How does a small helical protein grip a surface where greasy side chains sit right beside charged ones? Covering a leucine is usually favorable, but covering a charge strips away its water, and the binder has to offer something in return. That is the problem posed by our target, an integrase DNA-binding domain-containing protein from Enterobacteriaceae, whose site spans helix, strand and loop.

The target sequence is: MGPTTKGPKTEGPKMAKIAKKLTDTEIKSTKPADKEINLFDGDGLILRIAPLSKRGKKNWYFRYAVPVTKKRTKVSLGTYPHLTLARARALRDEYLSLLANGIDPDLLPVD

The starting design, a 72-residue minibinder, is: MPPLPAGRKLSAAEAREWLREQMNAMFDAGLSEREQAREMLGRRVDLKENADYDFSWMEGWEIYREVRRARQ

Here is the predicted structure of the unmutated complex.
């Protein structure tokens, strides 16, 4: 089926519920498993928990569409818990702000 | 490289100086242009949280260019 921003899980909660944002408690309590786990804070912010075979590392990513090409890409923001939830959110928000103005912050600006 | 002062927000002049120091440190460390761009994003976040100065993306890159020129 057509494009997916992130192949959503099966249909989520009923329409009446607002999507939950992550909490530190949820992050700390989520144990690595046989397969990669992705936890979503919304607006492109993802915490990826590697499988046990890769020692269950927790890494933040921001996924977005490059403004000009519309190619979906993601950028690593850093590791949890060194990069906190609050700081990961701040970086995501800064990325979103620049993207709204057509600026890809992963590119060095031309004079 | 001085840390951001605790207990108060930086003035605009202090924030600009701090940013120049950060950029010089990036050059000293040999960061690629892409790595510098990512570090700049983090520094914008740091300053938004800790200074009375909110510089635009372009203003940040003007300071970067000043530092680059001074090092040539």
């Amino acid at each position: 089926m057509g494009p997916t921003t992130k192949g959503p899980k099966t249909e989520g909660p009923k329409m009446a519920k607002i999507a939950k944002k992550l909490t530190d408690t949820e992050i700390k309590s989520t144990k690595p498993a046989d397969k990669e786990i992705n936890l979503f804070d919304g607006d492109g912010l993802i915490l990826r928990i590697a499988p046990l075979s890769k020692r269950g590392k927790k890494n933040w990513y921001f996924r977005y569409a490059v403004p000009v090409t519309k190619k979906r890409t993601k950028v690593s923001l850093g590791t949890y818990p060194h990069l906190t939830l609050a700081r990961a959110r701040a970086l995501r928000d800064e990325y979103l702000s620049l993207l709204a103005n057509g600026i890809d912050p992963d590119l060095l600006p031309v004079d | 490289m001085p840390p951001l002062p605790a207990g108060r927000k930086l003035s605009a002049a202090e924030a600009r100086e701090w940013l120049r120091e950060q950029m010089n440190a990036m050059f000293d460390a040999g960061l690629s242009e892409r790595e510098q761009a990512r570090e700049m994003l983090g520094r914008r976040v740091d300053l938004k949280e800790n200074a009375d100065y909110d510089f635009s993306w372009m203003e940040g890159w003007e300071i970067y260019r000043e530092v680059r020129r001074a090092r040539q």

Every structure and outcome here comes from computation, and no affinity is measured. A script picks the edits, applying them each time to the best design so far. At the outset, the binder has no reliably predicted position on the target.

The first mutant, G42Y/D46Q, adds an aromatic ring and removes a negative charge in the binder's second helix. Neither original residue has contacts we can trust. This variant's affinity probably sinks below that of the starting design. It also lacks a dependable placement, so contacts cannot explain the drop, and we keep the start.

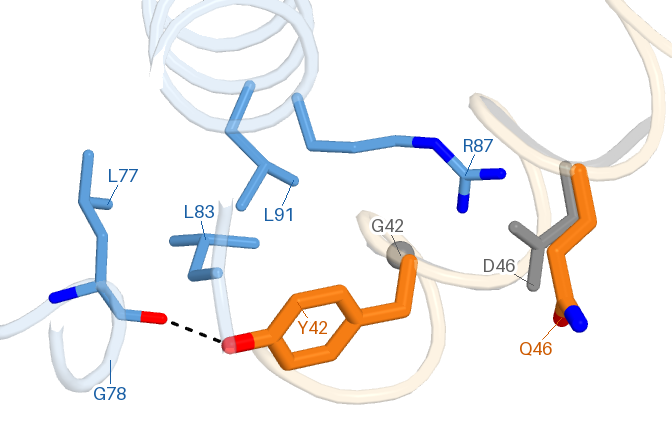
G42Y/D46Q near target Leu77, Leu83, Arg87 and Leu91, with old side chains in gray, new ones in orange and target residues in blue. Dashes in these pictures mark polar contacts in a single prediction; some don't hold up in repeat predictions, and the text doesn't count them.

A37S/G42H replaces two small residues on the same helix, again with no established partners. At a quick pass, the pair seems to help predicted binding. The binder now settles into place: Ser37 hydrogen-bonds to the backbone of target Pro105, while His42 rests against target Leu91 and uses its own backbone to hydrogen-bond to target Arg87. Holding both a loop and a helix of the target may fix the orientation, though neither edit can be credited alone. Both carry forward.

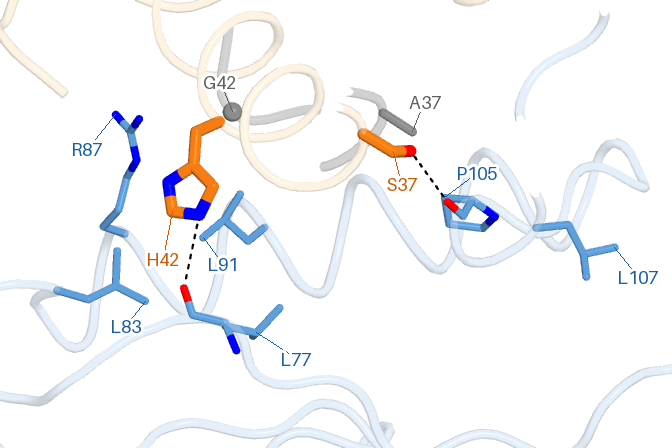
A37S/G42H with target Leu77, Arg87, Leu91, Pro105 and Leu107.

R38H changes a second-helix arginine that only grazes target Ser76. On the matter of this edit, modelled binding improves. His38 nestles against target Val75, Tyr95 and Pro105 and hydrogen-bonds to Tyr95 and Asp106. A compact ring with polar nitrogens plausibly suits this partly greasy, partly polar spot. Elsewhere, binder Arg34, Leu41 and Tyr64 gain contact with target Asp106, Leu98 and Leu108, respectively, while binder Trp57 leaves target Pro105. We keep His38.

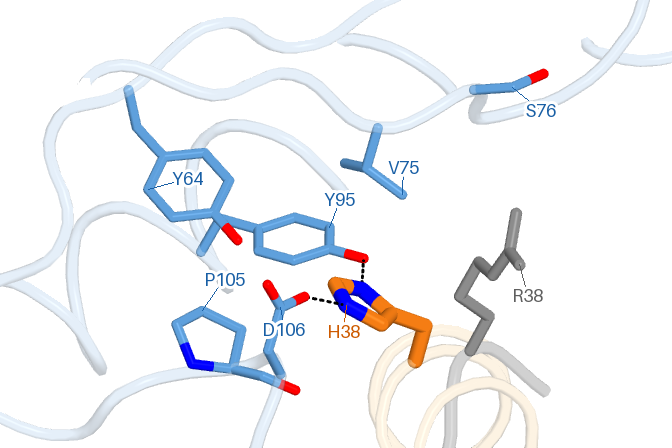
R38H among target Val75, Ser76, Tyr95, Pro105 and Asp106.

L41E/K48E puts two acids on the second helix. Binder Leu41 lies against target Glu94, Tyr95 and Leu98, and Lys48 forms a salt bridge with that same glutamate. The variant's predicted affinity sinks far below the best design so far. The complex no longer has a reliable arrangement, probably because negative charges now face Glu94 where a hydrophobic group and a positive charge used to be. Both edits are dropped.

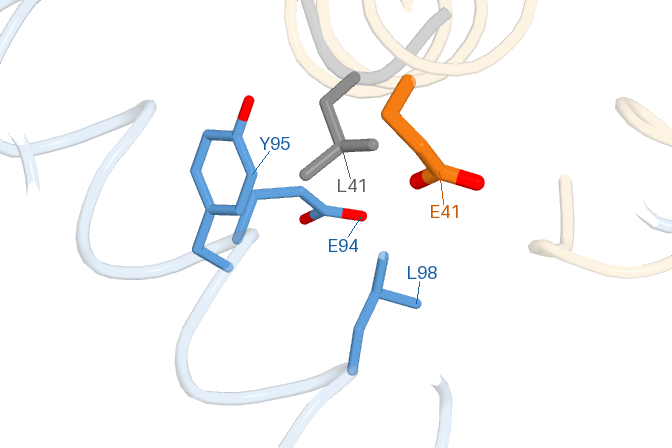
L41E, laid onto the earlier design's pose, beside target Glu94, Tyr95 and Leu98.

V45M lengthens a second-helix valine that sits among target Arg87, Ala90, Leu91 and Glu94. A quick look suggests it hurts predicted binding badly. Methionine loses Glu94 while keeping the other partners, and a new salt bridge from binder Glu49 to target Arg87 does not compensate. The helices may meet too closely here for a long side chain. Valine stays.

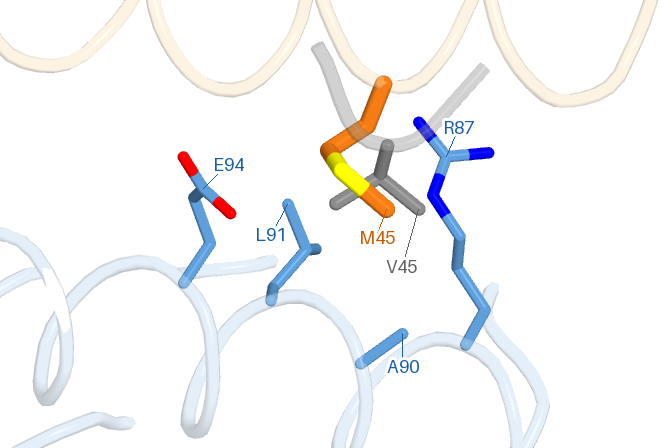
V45M facing target Arg87, Ala90, Leu91 and Glu94.

H38L/R65S replaces the histidine that touches target Val75, Tyr95, Pro105 and Asp106, along with a third-helix arginine that brushes target Asp111. With this pair, computed binding suffers. Ser65 still just brushes Asp111, but Leu38 trades the histidine's partners for target Leu77. Binder residues 34, 41 and 45 also lose some packing, although His42 and Glu49 gain polar links to target Arg87. Leucine's inability to form side-chain hydrogen bonds is a likely cause, though the edits are not separated. Neither is kept.

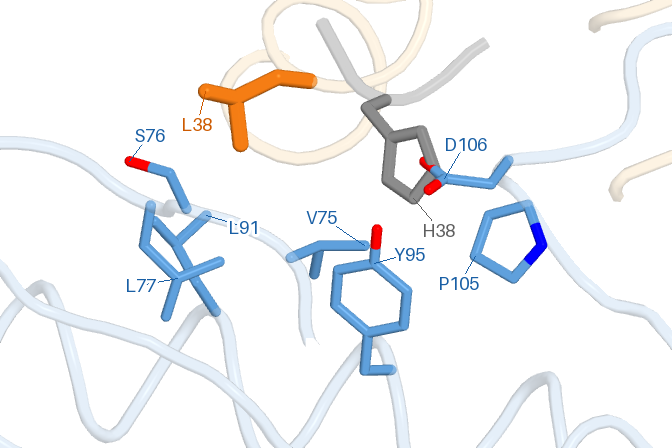
H38L with target Val75, Leu77, Tyr95, Pro105 and Asp106.

R34K/H38Y swaps that same histidine for a larger ring and shortens binder Arg34, a second-helix residue salt-bridged to target Asp106. This variant's affinity probably falls far below the best design so far. No trustworthy placement emerges. Tyrosine may be too big for the histidine's niche, but this pair alone cannot tell us which edit is responsible, and both are set aside.

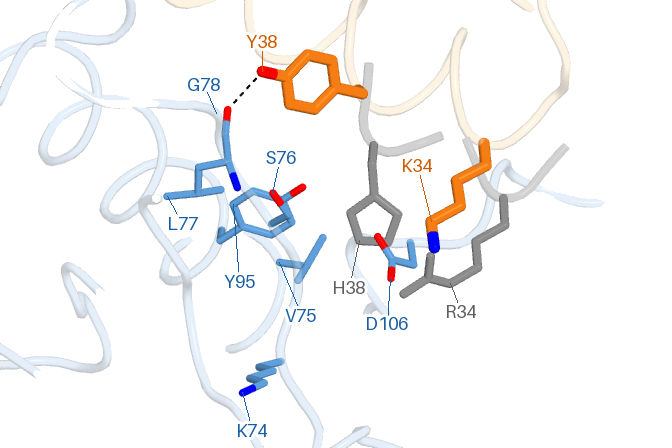
R34K/H38Y near target Lys74, Val75, Tyr95 and Asp106.

A29R/L41I changes a first-helix alanine with no lasting target contact and reshapes the leucine lying on target Glu94, Tyr95 and Leu98. On a quick pass, it seems to help modelled binding. Ile41 keeps those partners and adds target Pro105, while Arg29 finds no steady partner. Branching closer to the backbone may fill this hydrophobic patch better, although an indirect contribution from Arg29 remains possible. Both edits carry forward.

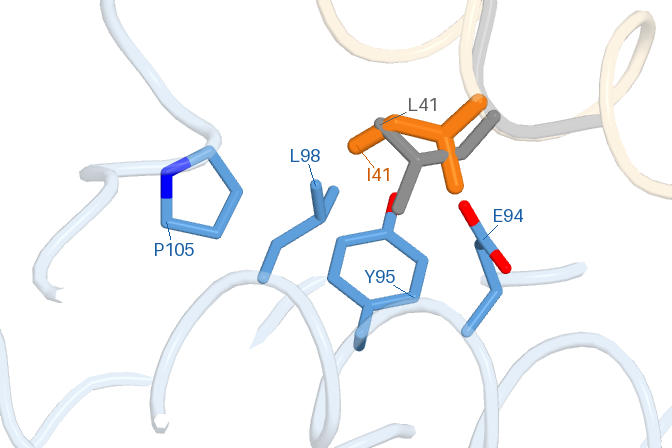
L41I against target Glu94, Tyr95, Leu98 and Pro105.

E33Y/H42N alters two second-helix residues. Glu33 leans on target Leu108, and His42 now covers target Leu77 and Leu91 while its backbone bonds to Arg87. Here, predicted binding suffers heavily. Tyr33 reaches target Val110 as well as Leu108. Asn42 adds a hydrogen bond to Arg87 but gives up the leucines, which suggests that covering them matters more, though the tyrosine could also be at fault. We keep neither.

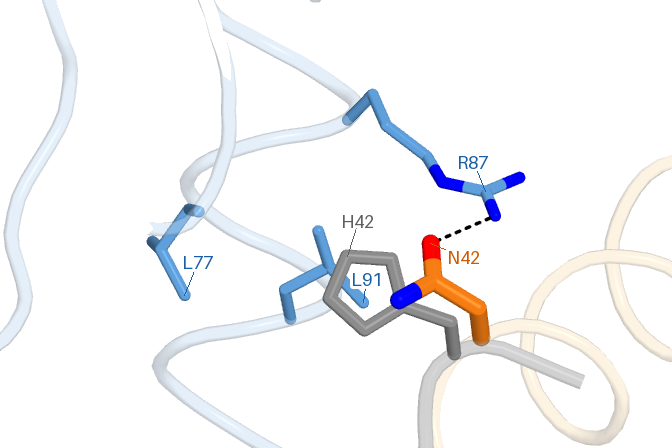
H42N beside target Leu77, Arg87 and Leu91.

W57V shrinks a third-helix tryptophan that spreads over target Leu98, Ile103 and Pro109. The variant's affinity probably stays about level with the best design so far. Valine retains only Leu98, so the big ring's extra reach apparently adds little. With no clear gain, Trp57 remains.

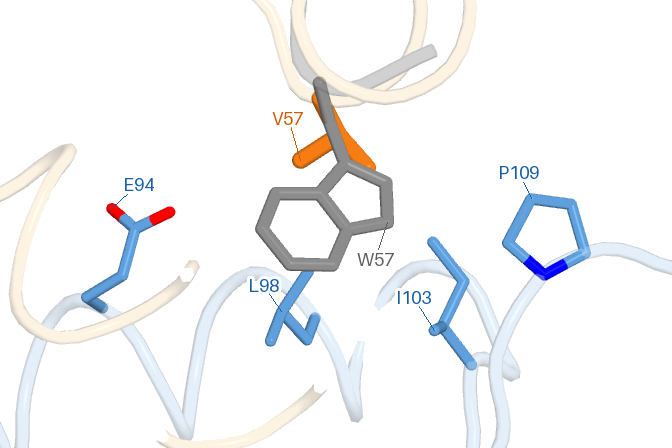
W57V with target Leu98, Ile103 and Pro109.

R34N/S37H edits the stretch facing the target's loop, where binder Arg34 pairs with Asp106 and binder Ser37 hydrogen-bonds to the backbone of Pro105 and Leu107. A first look says it hurts computed binding severely. Asn34 exchanges the salt bridge for a hydrogen bond, while His37 keeps the backbone bonds and presses against the loop from Pro105 to Leu108. The lost charge, crowding of the loop, or both may outweigh that added contact. Both edits are discarded.

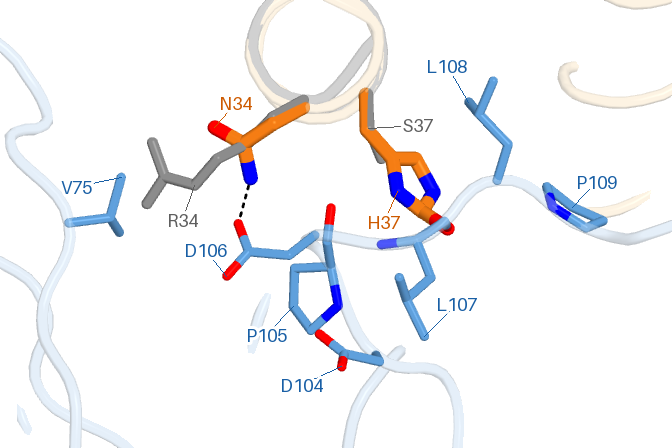
R34N/S37H alongside target Val75 and Asp104 through Pro109.

K48E now comes alone, reversing the charge of the binder lysine paired with target Glu94. As for this edit, expected binding suffers. Glu48 puts an acid beside an acid, so attraction presumably turns to repulsion. An awkward approach between binder Arg43 and target Arg87 disappears, but that is not enough, and Lys48 stays.

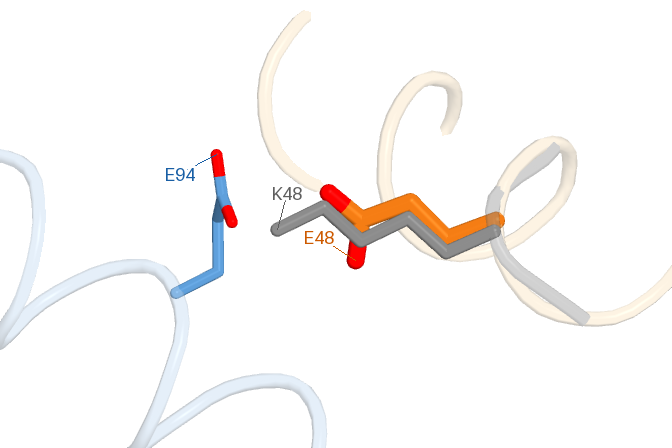
K48E next to target Glu94.

R68Q neutralizes a third-helix arginine with no consistent partner on the target. Its predicted affinity stays roughly level with the best design so far. Glutamine finds no partner either, which fits a position that contributes little. The edit is not adopted.

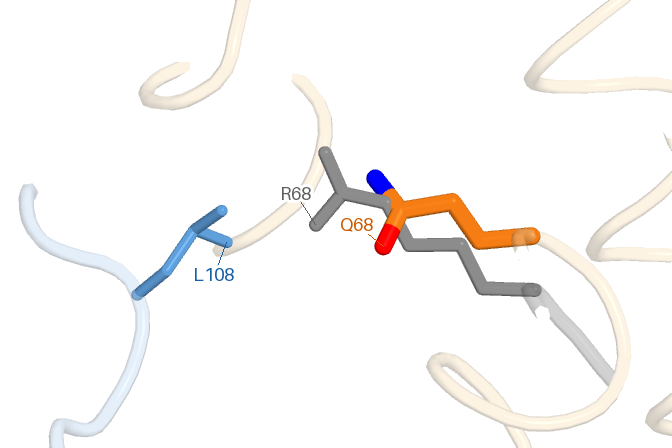
R68Q with target Leu108.

R34K, by itself this time, changes the arginine that lies against target Asp106 and pairs with its charge. At a quick pass, it seems to help predicted binding. Lys34 makes the same kinds of contact, so these do not explain the gain. The result does point to Tyr38 as the likelier trouble in R34K/H38Y, although the surrounding design has changed since. Lys34 carries forward.

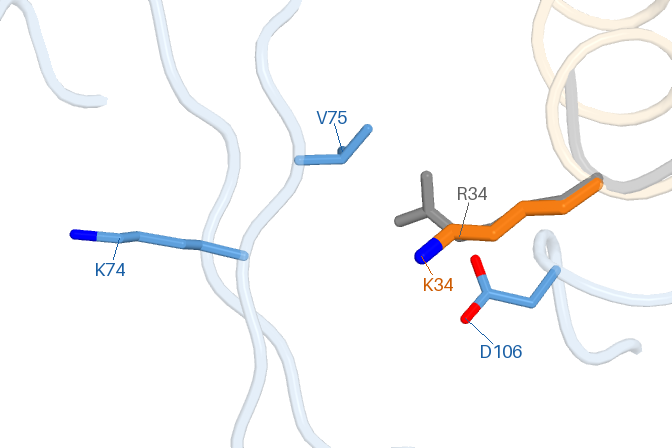
R34K near target Lys74, Val75 and Asp106.

M23V/W61R replaces a first-helix methionine without steady target contact and a third-helix tryptophan resting on target Leu108 and Pro109. On the matter of this pair, modelled binding is essentially unaffected. Arg61 keeps only Pro109, and binder Lys34 loses its salt bridge. Meanwhile, binder Gln36 and Ser37 pick up target Leu108, and Ser37 also meets Asp106. The gains and losses may cancel, and neither edit is kept.

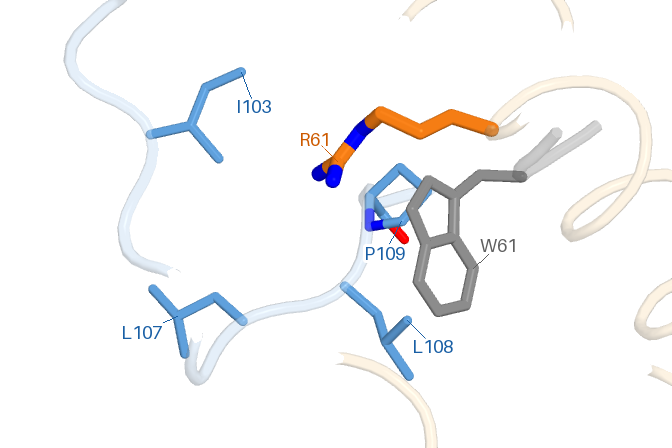
W61R with target Ile103, Leu107, Leu108 and Pro109.

E33Q/V45I neutralizes the glutamate on target Leu108 and adds one carbon to the valine among target Arg87, Ala90, Leu91 and Glu94. This variant's affinity probably sinks far below the best design so far. Gln33 still touches Leu108, but Ile45 loses Glu94, as methionine did. Binder Lys48 also loses its bridge to Glu94, and Ile41 leaves target Pro105. Extra bulk at position 45 may wedge the helices apart, though the lost charge at 33 could matter too. Both edits are dropped.

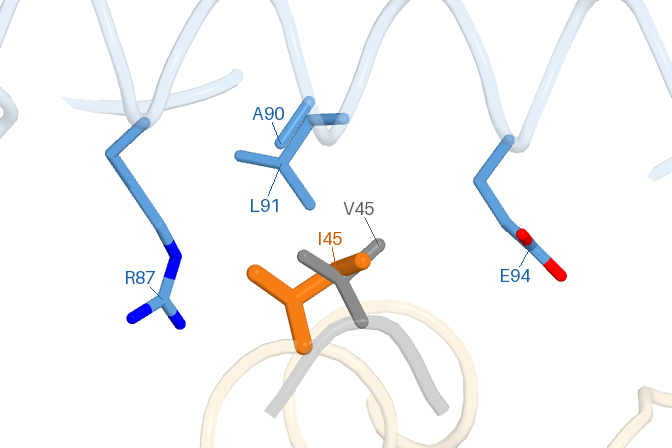
V45I facing target Arg87, Ala90, Leu91 and Glu94.

The best design overall carries A29R/R34K/A37S/R38H/L41I/G42H. It has a confidently modelled interface and is predicted to bind far better than the start.

Its sequence is: MPPLPAGRKLSAAEAREWLREQMNAMFDRGLSEKEQSHEMIHRRVDLKENADYDFSWMEGWEIYREVRRARQ

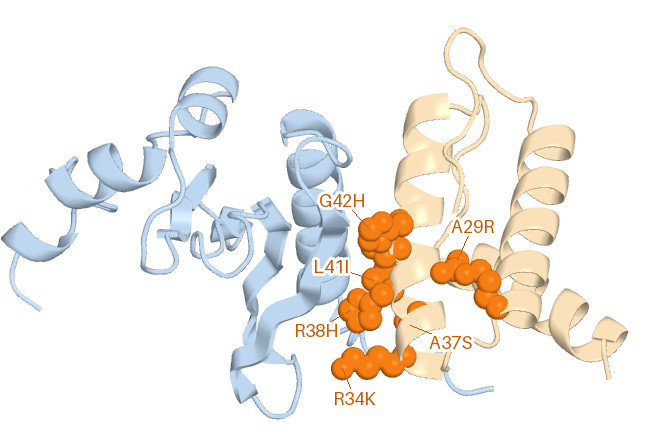
The final complex, with the target in pale blue, the binder in pale orange and side chains that differ from the start as orange spheres.

So what does this target want? The predictions favor an interface carried by the binder's second helix. At its center, His38 combines packing on target Val75, Tyr95 and Pro105 with hydrogen bonds to Tyr95, Asp106 and the Pro105 backbone. A branched hydrophobic residue at binder position 41 covers target Tyr95, Leu98 and Pro105, histidine at 42 covers target Leu77 and Leu91, and a small valine at 45 fits against the target's helix. Serine at 37 holds the backbone of the target's loop.

Around that center, the predictions favor complementary charges: binder Lys34 for target Asp106 and binder Lys48 for target Glu94. In the final model, binder Arg44 also pairs with Glu94, and binder Asp46 and Glu49 with target Arg87, though none is tested alone. The third helix lies over target Leu98 and the loop around Leu108, and appears tolerant at positions 57, 61 and 68.

The clearest things to avoid are an acid facing target Glu94 and extra bulk at binder position 45. Paired edits also argue, less directly, against leucine or tyrosine at 38, asparagine at 34 or 42, histidine at 37 and replacing Glu33.